# Nanobody substitutions against a methyltransferase DNA binding domain

The target is a bacterial methylated-DNA-[protein]-cysteine S-methyltransferase DNA binding domain-containing protein.

Target sequence: MSFSSAVIDIVRSIPRGSVASYGQIAIMAGNPRGARGVVWILRSSSRKYDLPWHRVLRVDGCIALRSGDGREEQISLLEAEGVPAPAGRVDMLTYRWNPRKMQNS

Starting nanobody (both chains are numbered sequentially, without an antibody scheme): QVQLQESGGGLVQAGGSLRLSCAASGYVSSILYMGWYRQAPGKEREFVAAIYSSGATDYADSVKGRFTISRDNAKNTVYLQMNSLKPEDTAVYYCAALLIGPTNGNYWGQGTQVTVSS

Folding the sequences together gives this model.
Amino acid sequence: MSFSSAVIDIVRSIPRGSVASYGQIAIMAGNPRGARGVVWILRSSSRKYDLPWHRVLRVDGCIALRSGDGREEQISLLEAEGVPAPAGRVDMLTYRWNPRKMQNS
Amino acid sequence: QVQLQESGGGLVQAGGSLRLSCAASGYVSSILYMGWYRQAPGKEREFVAAIYSSGATDYADSVKGRFTISRDNAKNTVYLQMNSLKPEDTAVYYCAALLIGPTNGNYWGQGTQVTVSS
Repeated sequence: MSFSSAVIDIVRSIPRGSVASYGQIAIMAGNPRGARGVVWILRSSSRKYDLPWHRVLRVDGCIALRSGDGREEQISLLEAEGVPAPAGRVDMLTYRWNPRKMQNS
Repeated sequence: QVQLQESGGGLVQAGGSLRLSCAASGYVSSILYMGWYRQAPGKEREFVAAIYSSGATDYADSVKGRFTISRDNAKNTVYLQMNSLKPEDTAVYYCAALLIGPTNGNYWGQGTQVTVSS
């Protein structure tokens, strides 16, 4: 399985109302040093695969996108899912996806 | 309909080994994640180990170096090799899978008992 295919699969699996960091996705995709590659894959493939790119942020909870370049859209999408992003920062202690915590159903 | 079936549980002396298997059957779409969870009497279910479709693995700290997860992609089966077993490892072990695509969702097996005597 390619790194790109793994990243796409993992990002698609982030639950509504949760977020993940670029580094977290890189680790899960089998390349712990691949966070920049995750950024590139999301930029190049999110439209094609209808990915929930808005659920992926920096490890400190800050949105990486600049104003006028998708930042406002990401904030809006997160808040529509019940994830507050005041000033473009998400509380990662509360909202970071924990894949170890599987739900019944 | 997707079904997970665990096998390989049993009674073993401390220091011993067991190998658990979990096979996914039915109409199985892409498996992102397969793993093992355990629940001891009076405790909450806890994470043990998982393997992602990428081959990346994740282990609870309490089992690192003693347990090894592996998979056979052709059979949609994962294995948990449990070495150096301790009485604290006594639990019902559940297989779990996260699927994506037409049968996406979380799936659980019925569990298999592992008992480690001192």

Nothing here is measured in a lab: every structure and every outcome comes from computation.

## CDR2 and its neighbours

What happens when the nanobody takes Ser53 to His and Ala96 to Ile? It becomes a far poorer predicted binder than the template, meaning the best design so far, here the starting one. Ser53 in CDR2 rests against target Met1, and Ala96 in CDR3 against target Met102. The variant has no reliable pose. Both replacements are bulkier and may crowd their partners, but this trial cannot say which is responsible.

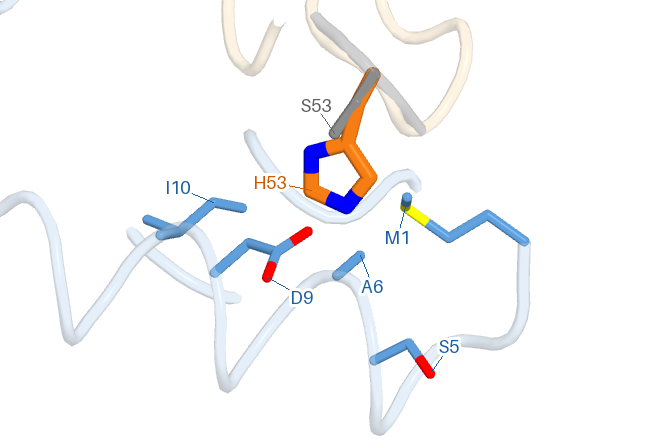
Ser53 to His near target Met1, Asp9 and Ile10, with the old side chain gray, the new one orange and target residues blue. Each close-up shows one of several predicted models, with close polar atoms joined by dashes; the description keeps to bonds found in a majority of the models.

How does the nanobody respond to Asp58 to Glu in CDR2? Computed binding drops sharply. Asp58 forms a salt bridge with target Arg100, and with glutamate the complex cannot be placed with confidence. The charge is unchanged, which suggests that the bridge depends on the shorter reach of aspartate.

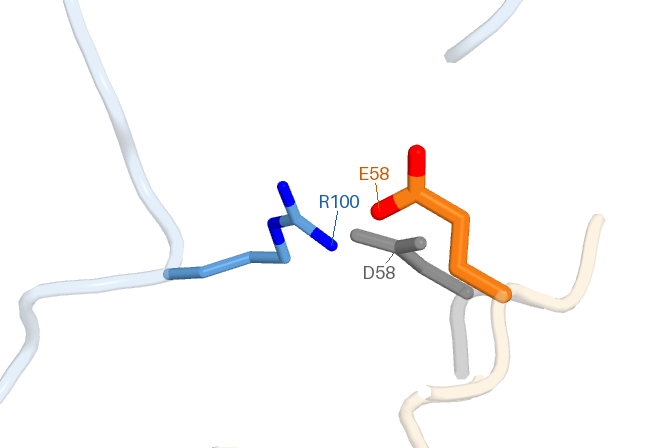
Asp58 to Glu beside target Arg100.

What if Ser53 to Ile accompanies Asp58 to Glu? The modelled interaction is again much weaker, and no dependable pose shows what becomes of the contacts with target Met1 and Arg100. Glu58 does this alone, so the trial says little about isoleucine.

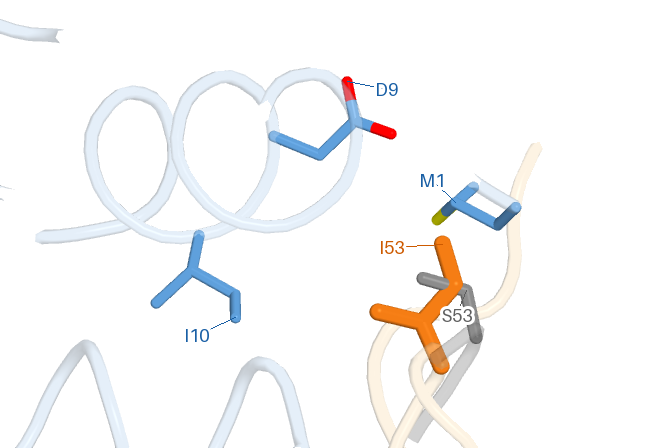
Ser53 to Ile near target Met1, Asp9 and Ile10.

What does Ser54 to Thr do in CDR2? It gives a far poorer predicted binder, with an uncertain pose. Ser54 hydrogen bonds to the backbone of target Met28 and lies against target Ala29. Threonine keeps the hydroxyl, but its added methyl may not fit so close to the end of that helix. The starting design remains the template.

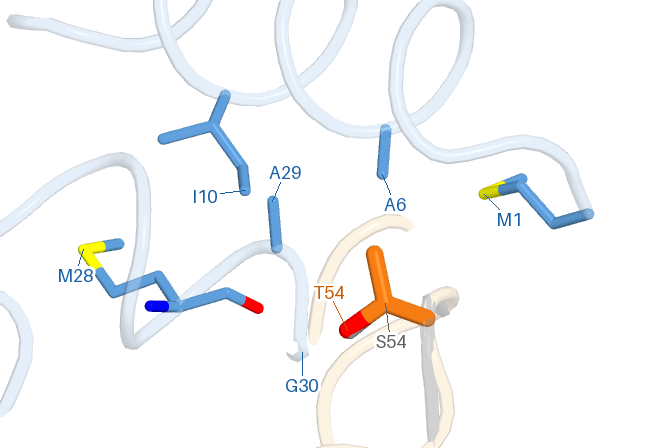
Ser54 to Thr near target Met28, Ala29 and Gly30.

## CDR3 along the helix bearing target Asp9 and Ser13

How does Ile100 to His in the nanobody's CDR3 fare? Computed binding rises greatly, and this variant becomes the template. Both side chains lie against target Asp9, where a polar ring is a plausible partner. The new contacts, however, appear elsewhere: nanobody Tyr33 hydrogen bonds to the backbone of target Pro99, and nanobody Ala56 meets target Met28. The gain may therefore reflect how the whole nanobody settles more than any bond made by histidine.

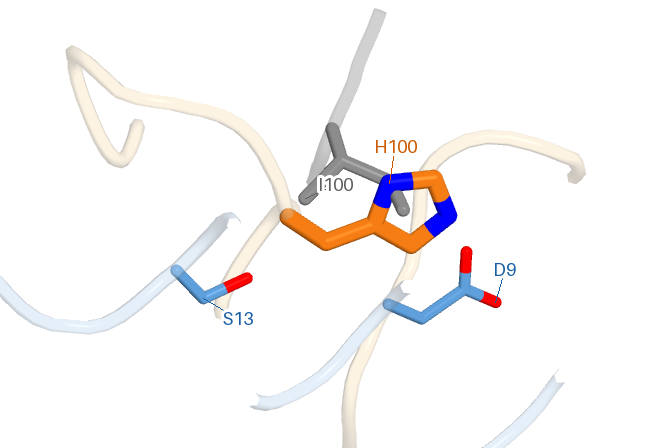
Ile100 to His beside target Asp9 and Ser13.

What follows from Asn104 to Glu in the same loop? The modelled interaction gets weaker. Nanobody Asn104 only grazes target Ser13 and Pro15, and glutamate makes no lasting contact. So small a loss hardly explains the result, though the longer side chain may disturb the loop.

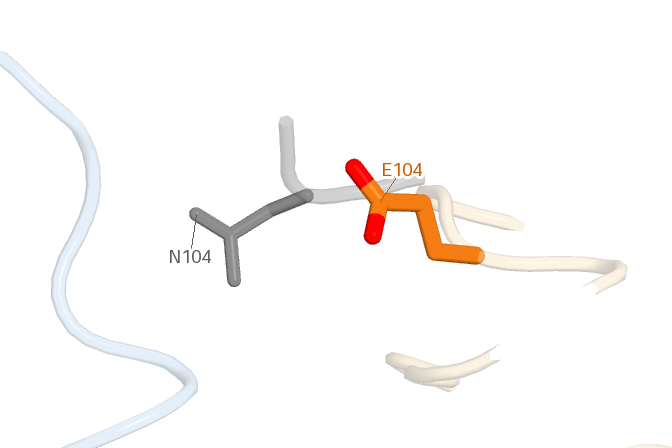
Asn104 to Glu in the nanobody, with no target residue near enough to draw.

## Around target Met28 and Arg100

What is the effect of Tyr52 to Phe in CDR2? Computed binding stays about level, and the template is kept. Either ring lies against target Met28. Methionine packs well on aromatic faces, so the ring appears to do the work while the hydroxyl adds little.

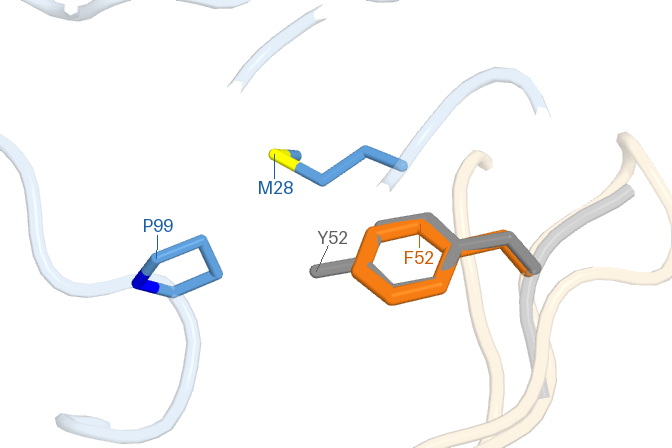
Tyr52 to Phe near target Met28 and Pro99.

How does the nanobody do with Asp58 to Trp? It is a much poorer predicted binder and has no trustworthy pose. Tryptophan can stack on arginine, but it cannot reproduce the salt bridge to target Arg100. Together with the glutamate trial, this suggests that the site wants a short acidic side chain.

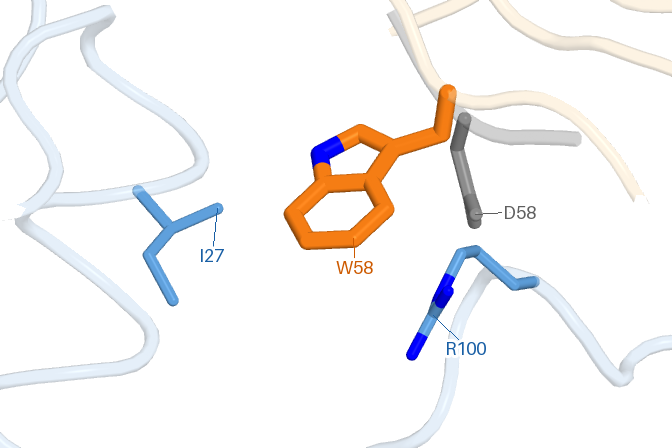
Asp58 to Trp near target Ile27 and Arg100.

What comes of Ala56 to Ile in CDR2? The modelled interaction gets far weaker. Ala56 sits against target Met28, whereas isoleucine touches target Gly30 instead. The larger, branched side chain probably cannot occupy the space alanine fills, so its extra hydrophobic surface is no help.

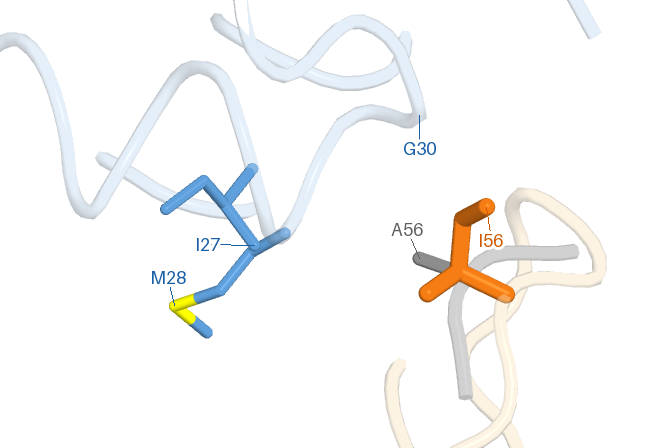
Ala56 to Ile near target Ile27, Met28 and Gly30.

What happens when Asp58 to Val is paired with Gly101 to Asp in CDR3? Computed binding falls steeply, and the pose is unresolved. Valine has no charge to offer target Arg100. Gly101 hydrogen bonds through its backbone to target Ser13, and adding a side chain could restrict that arrangement. Either substitution might account for the loss.

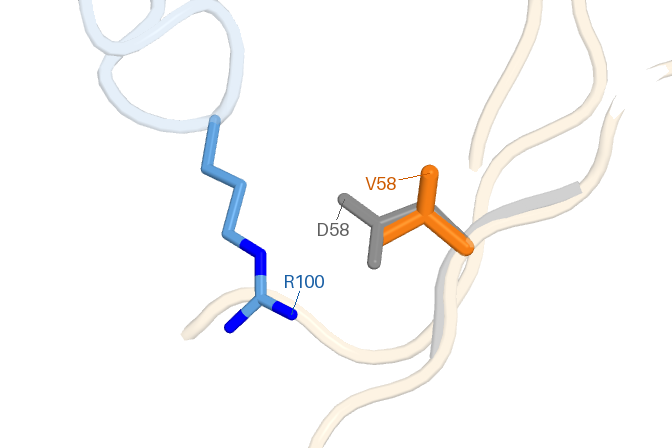
Asp58 to Val beside target Arg100.

## CDR1 and CDR3 between target Asp9 and Met102

How do Ser30 to Arg in CDR1 and Asn106 to Ser in CDR3 play out? The variant is a better predicted binder and becomes the template. Position 30 has no persistent target contact before or after. Asn106 lies against target Met102, while Ser106 hydrogen bonds to the backbone of target Gln103. Nanobody Pro102 also gains contact with target Arg12, and nanobody Asn104 with target Ser13. A smaller residue at 106 may let CDR3 sit closer, although neither substitution is tested alone.

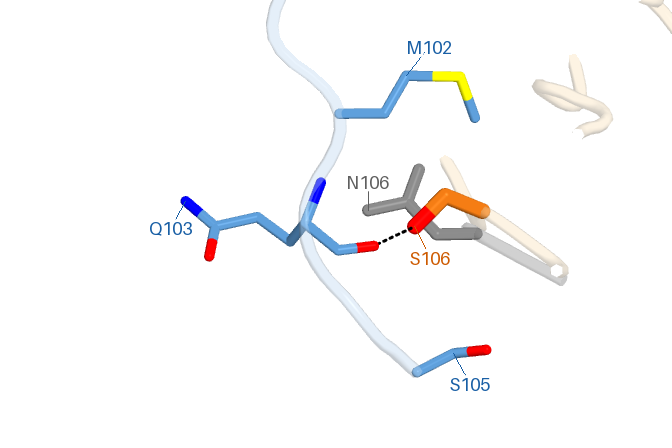
Asn106 to Ser near target Met102, Gln103 and Ser105.

What do Ser53 to Ile and Asn104 to Gln do to the nanobody? They make the modelled interaction much weaker. Ile53 keeps target Met1 and reaches target Asp9, with which nanobody Arg30 now forms a salt bridge. But Gln104 loses asparagine's packing and backbone hydrogen bond at target Ser13. Nanobody His100 moves from target Asp9 to Arg12, Gly101 releases target Ser13, and Pro102 leaves target Arg12. The new contacts apparently cannot make up for this rearranged CDR3, whichever substitution causes it.

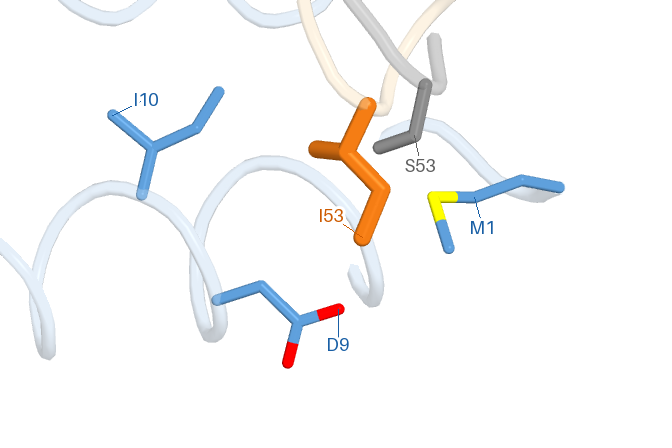
Ser53 to Ile beside target Met1, Asp9 and Ile10.

Where do Tyr33 to Ile in CDR1 and Pro102 to Arg in CDR3 lead? Computed binding is essentially unchanged, so neither is carried forward from this trial. Ile33 still touches target Met102 but gives up tyrosine's packing and backbone hydrogen bond at target Pro99. Nanobody Arg102 trades proline's contact with target Arg12 for a salt bridge to target Asp50. Both substitutions may be tolerated, or their effects may cancel.

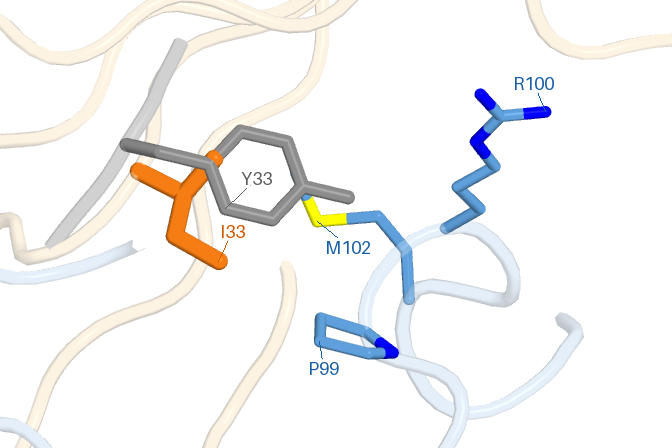
Tyr33 to Ile near target Pro99, Arg100 and Met102.

What is the result of Leu32 to Trp in CDR1 with Pro102 to Tyr? The nanobody is a poorer predicted binder. Leu32 rests on target Ile10, while tryptophan spreads across target Ser13, Met28 and Trp97. Nanobody Tyr102 loses proline's contact with target Arg12 and finds no stable replacement. Nanobody Tyr33 also loses its hydrogen bond to target Pro99, and nanobody Asn104 its hold on target Ser13. One or both large rings may be displacing their neighbours.

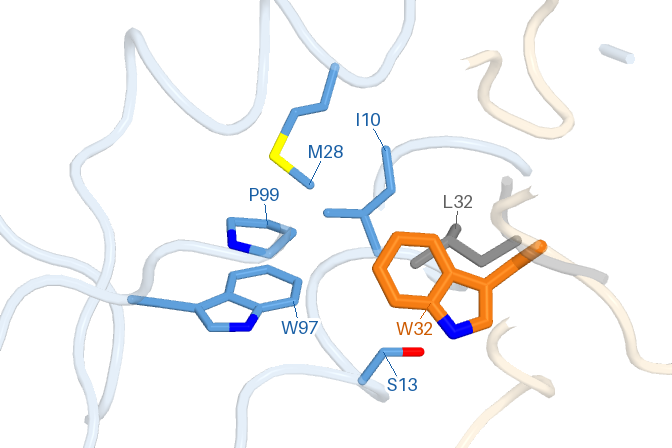
Leu32 to Trp among target Ile10, Ser13, Met28 and Trp97.

How does the nanobody fare with Tyr33 to Ile and His100 to Ile? Computed binding goes up, making this the new template. Ile33 keeps target Met102 while leaving Pro99, and Ile100 lies on target Asp9 as histidine does. Nanobody Ser106 shifts its backbone hydrogen bond from target Gln103 to Met102 and packs against that methionine. Nanobody Leu98 gains target Asn104, while nanobody Asn104 leaves target Ser13.

Closer packing around the target's tail may explain the gain, but neither substitution can claim it alone. Position 100 is back to its starting residue, so histidine's earlier advantage seems to depend on the surrounding sequence.

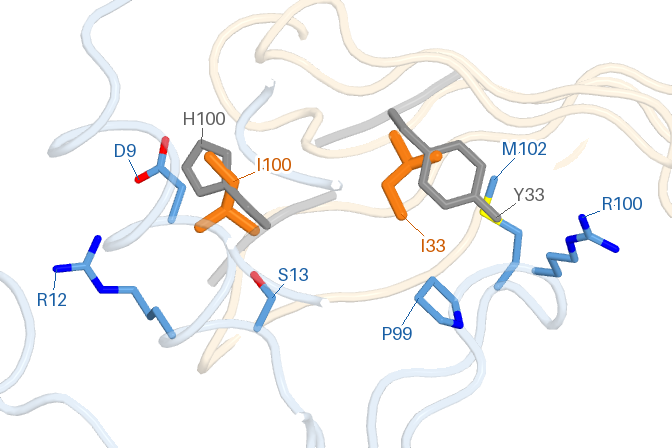
Tyr33 to Ile and His100 to Ile, with target Asp9, Ser13, Pro99 and Met102.

What about Leu99 to Val and Gly101 to Ser, both in CDR3? The modelled interaction weakens. Leu99 only brushes target Ser13 and Asn104, and valine makes no consistent contact. Ser101 loses the backbone hydrogen bond that glycine makes to target Ser13. Glycine's flexibility may be needed for that bond, although the valine could also contribute.

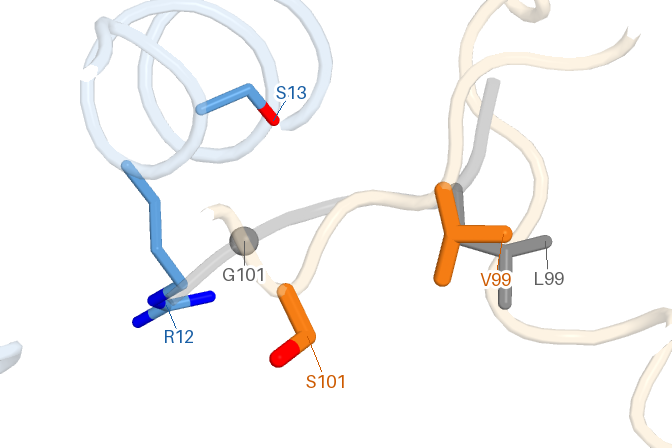
Gly101 to Ser and Leu99 to Val near target Arg12 and Ser13.

How do Ile33 to Leu in CDR1 and Ala97 to Tyr in CDR3 turn out? They give a far poorer predicted binder. Leu33 keeps target Met102 and adds Pro99, while position 97 only skims target Met102 with either side chain. Nanobody Tyr52 also reaches target Pro99, and nanobody Arg30 forms a salt bridge with target Asp9, yet nanobody Gly101 loses its bond to target Ser13. A bulky tyrosine at the base of CDR3 might distort the loop, but the contacts alone do not explain so large a drop.

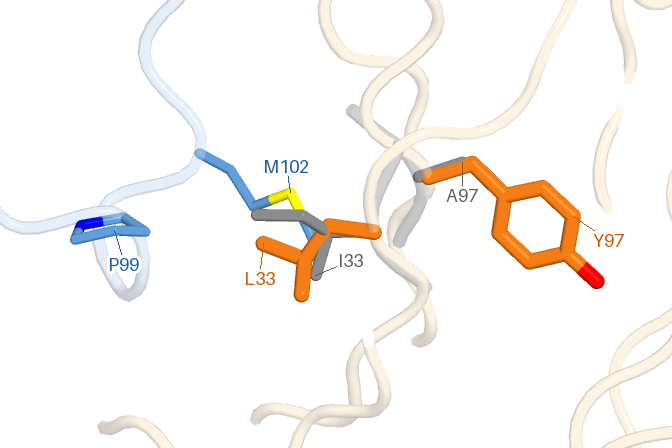
Ile33 to Leu and Ala97 to Tyr near target Pro99 and Met102.

What do Leu98 to Met and Pro102 to Asn bring to CDR3? Computed binding holds roughly steady, and the template stays. Leu98 covers target Met102, Gln103 and Asn104, whereas methionine keeps only Met102. Nanobody Asn102 lacks proline's contact with target Arg12, and nanobody Ala96 loses target Met102. These contacts seem dispensable, perhaps because a hydrophobic residue at 98 still meets the target methionine.

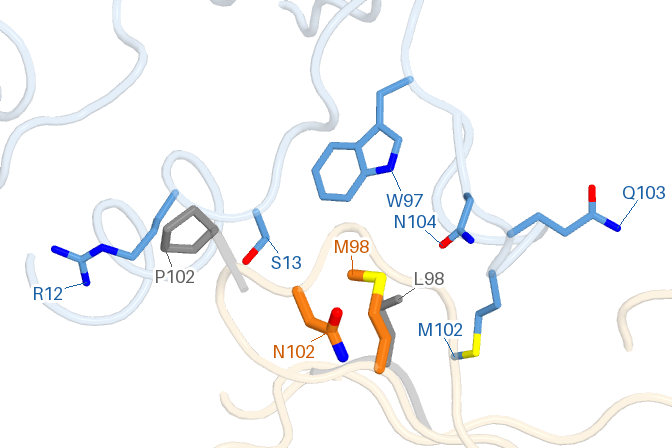
Leu98 to Met and Pro102 to Asn, with target Arg12, Met102, Gln103 and Asn104.

## The whole interface

The best design overall comes from the trial pairing Tyr33 to Ile with His100 to Ile. It differs from the start by Ser30 to Arg, Tyr33 to Ile and Asn106 to Ser, and is a far better predicted binder with a confidently modelled interface.

Final sequence: QVQLQESGGGLVQAGGSLRLSCAASGYVSRILIMGWYRQAPGKEREFVAAIYSSGATDYADSVKGRFTISRDNAKNTVYLQMNSLKPEDTAVYYCAALLIGPTNGSYWGQGTQVTVSS

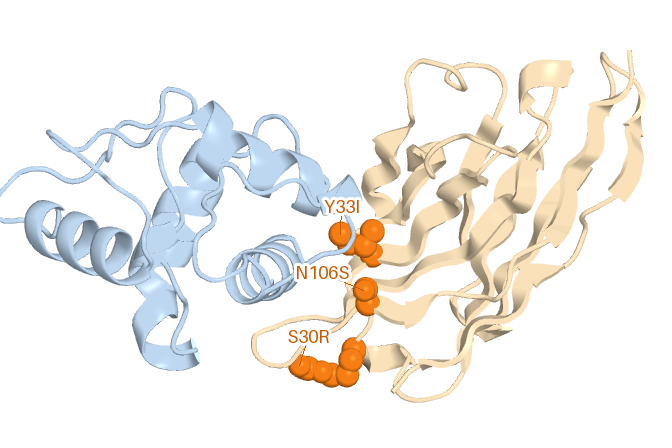
The final complex, with the target pale blue, the nanobody pale orange and side chains that differ from the start as orange spheres.

At target Arg100, the predictions favor a short acid, nanobody Asp58. Every variant that replaces it does far worse, even with glutamate. Framework Tyr37 and Phe47 and the backbone of Tyr59 also meet this arginine, though none is varied here.

Around target Met102, they favor a hydrophobic cradle of nanobody Ile33, Tyr37, Ala96, Leu98 and Trp108, with a small Ser106 bonding to the target backbone. Near target Met1, Met28 and Ala29, they favor an aromatic ring at nanobody position 52, either tyrosine or phenylalanine, beside small Ser53, Ser54 and Ala56. The evidence for staying small is direct at 54 and 56, but comes only from paired substitutions at 53.

Along the helix bearing target Asp9, Ile10 and Ser13, the favored nanobody residues are Leu32, isoleucine or histidine at 100 depending on context, Gly101 for its backbone hydrogen bond, and Asn104 over longer side chains. Nanobody position 102 appears more forgiving.

The predictions argue against changing nanobody Asp58, enlarging the small CDR2 residues, or accepting new contacts at the cost of the bond between CDR3 and target Ser13 made by Gly101.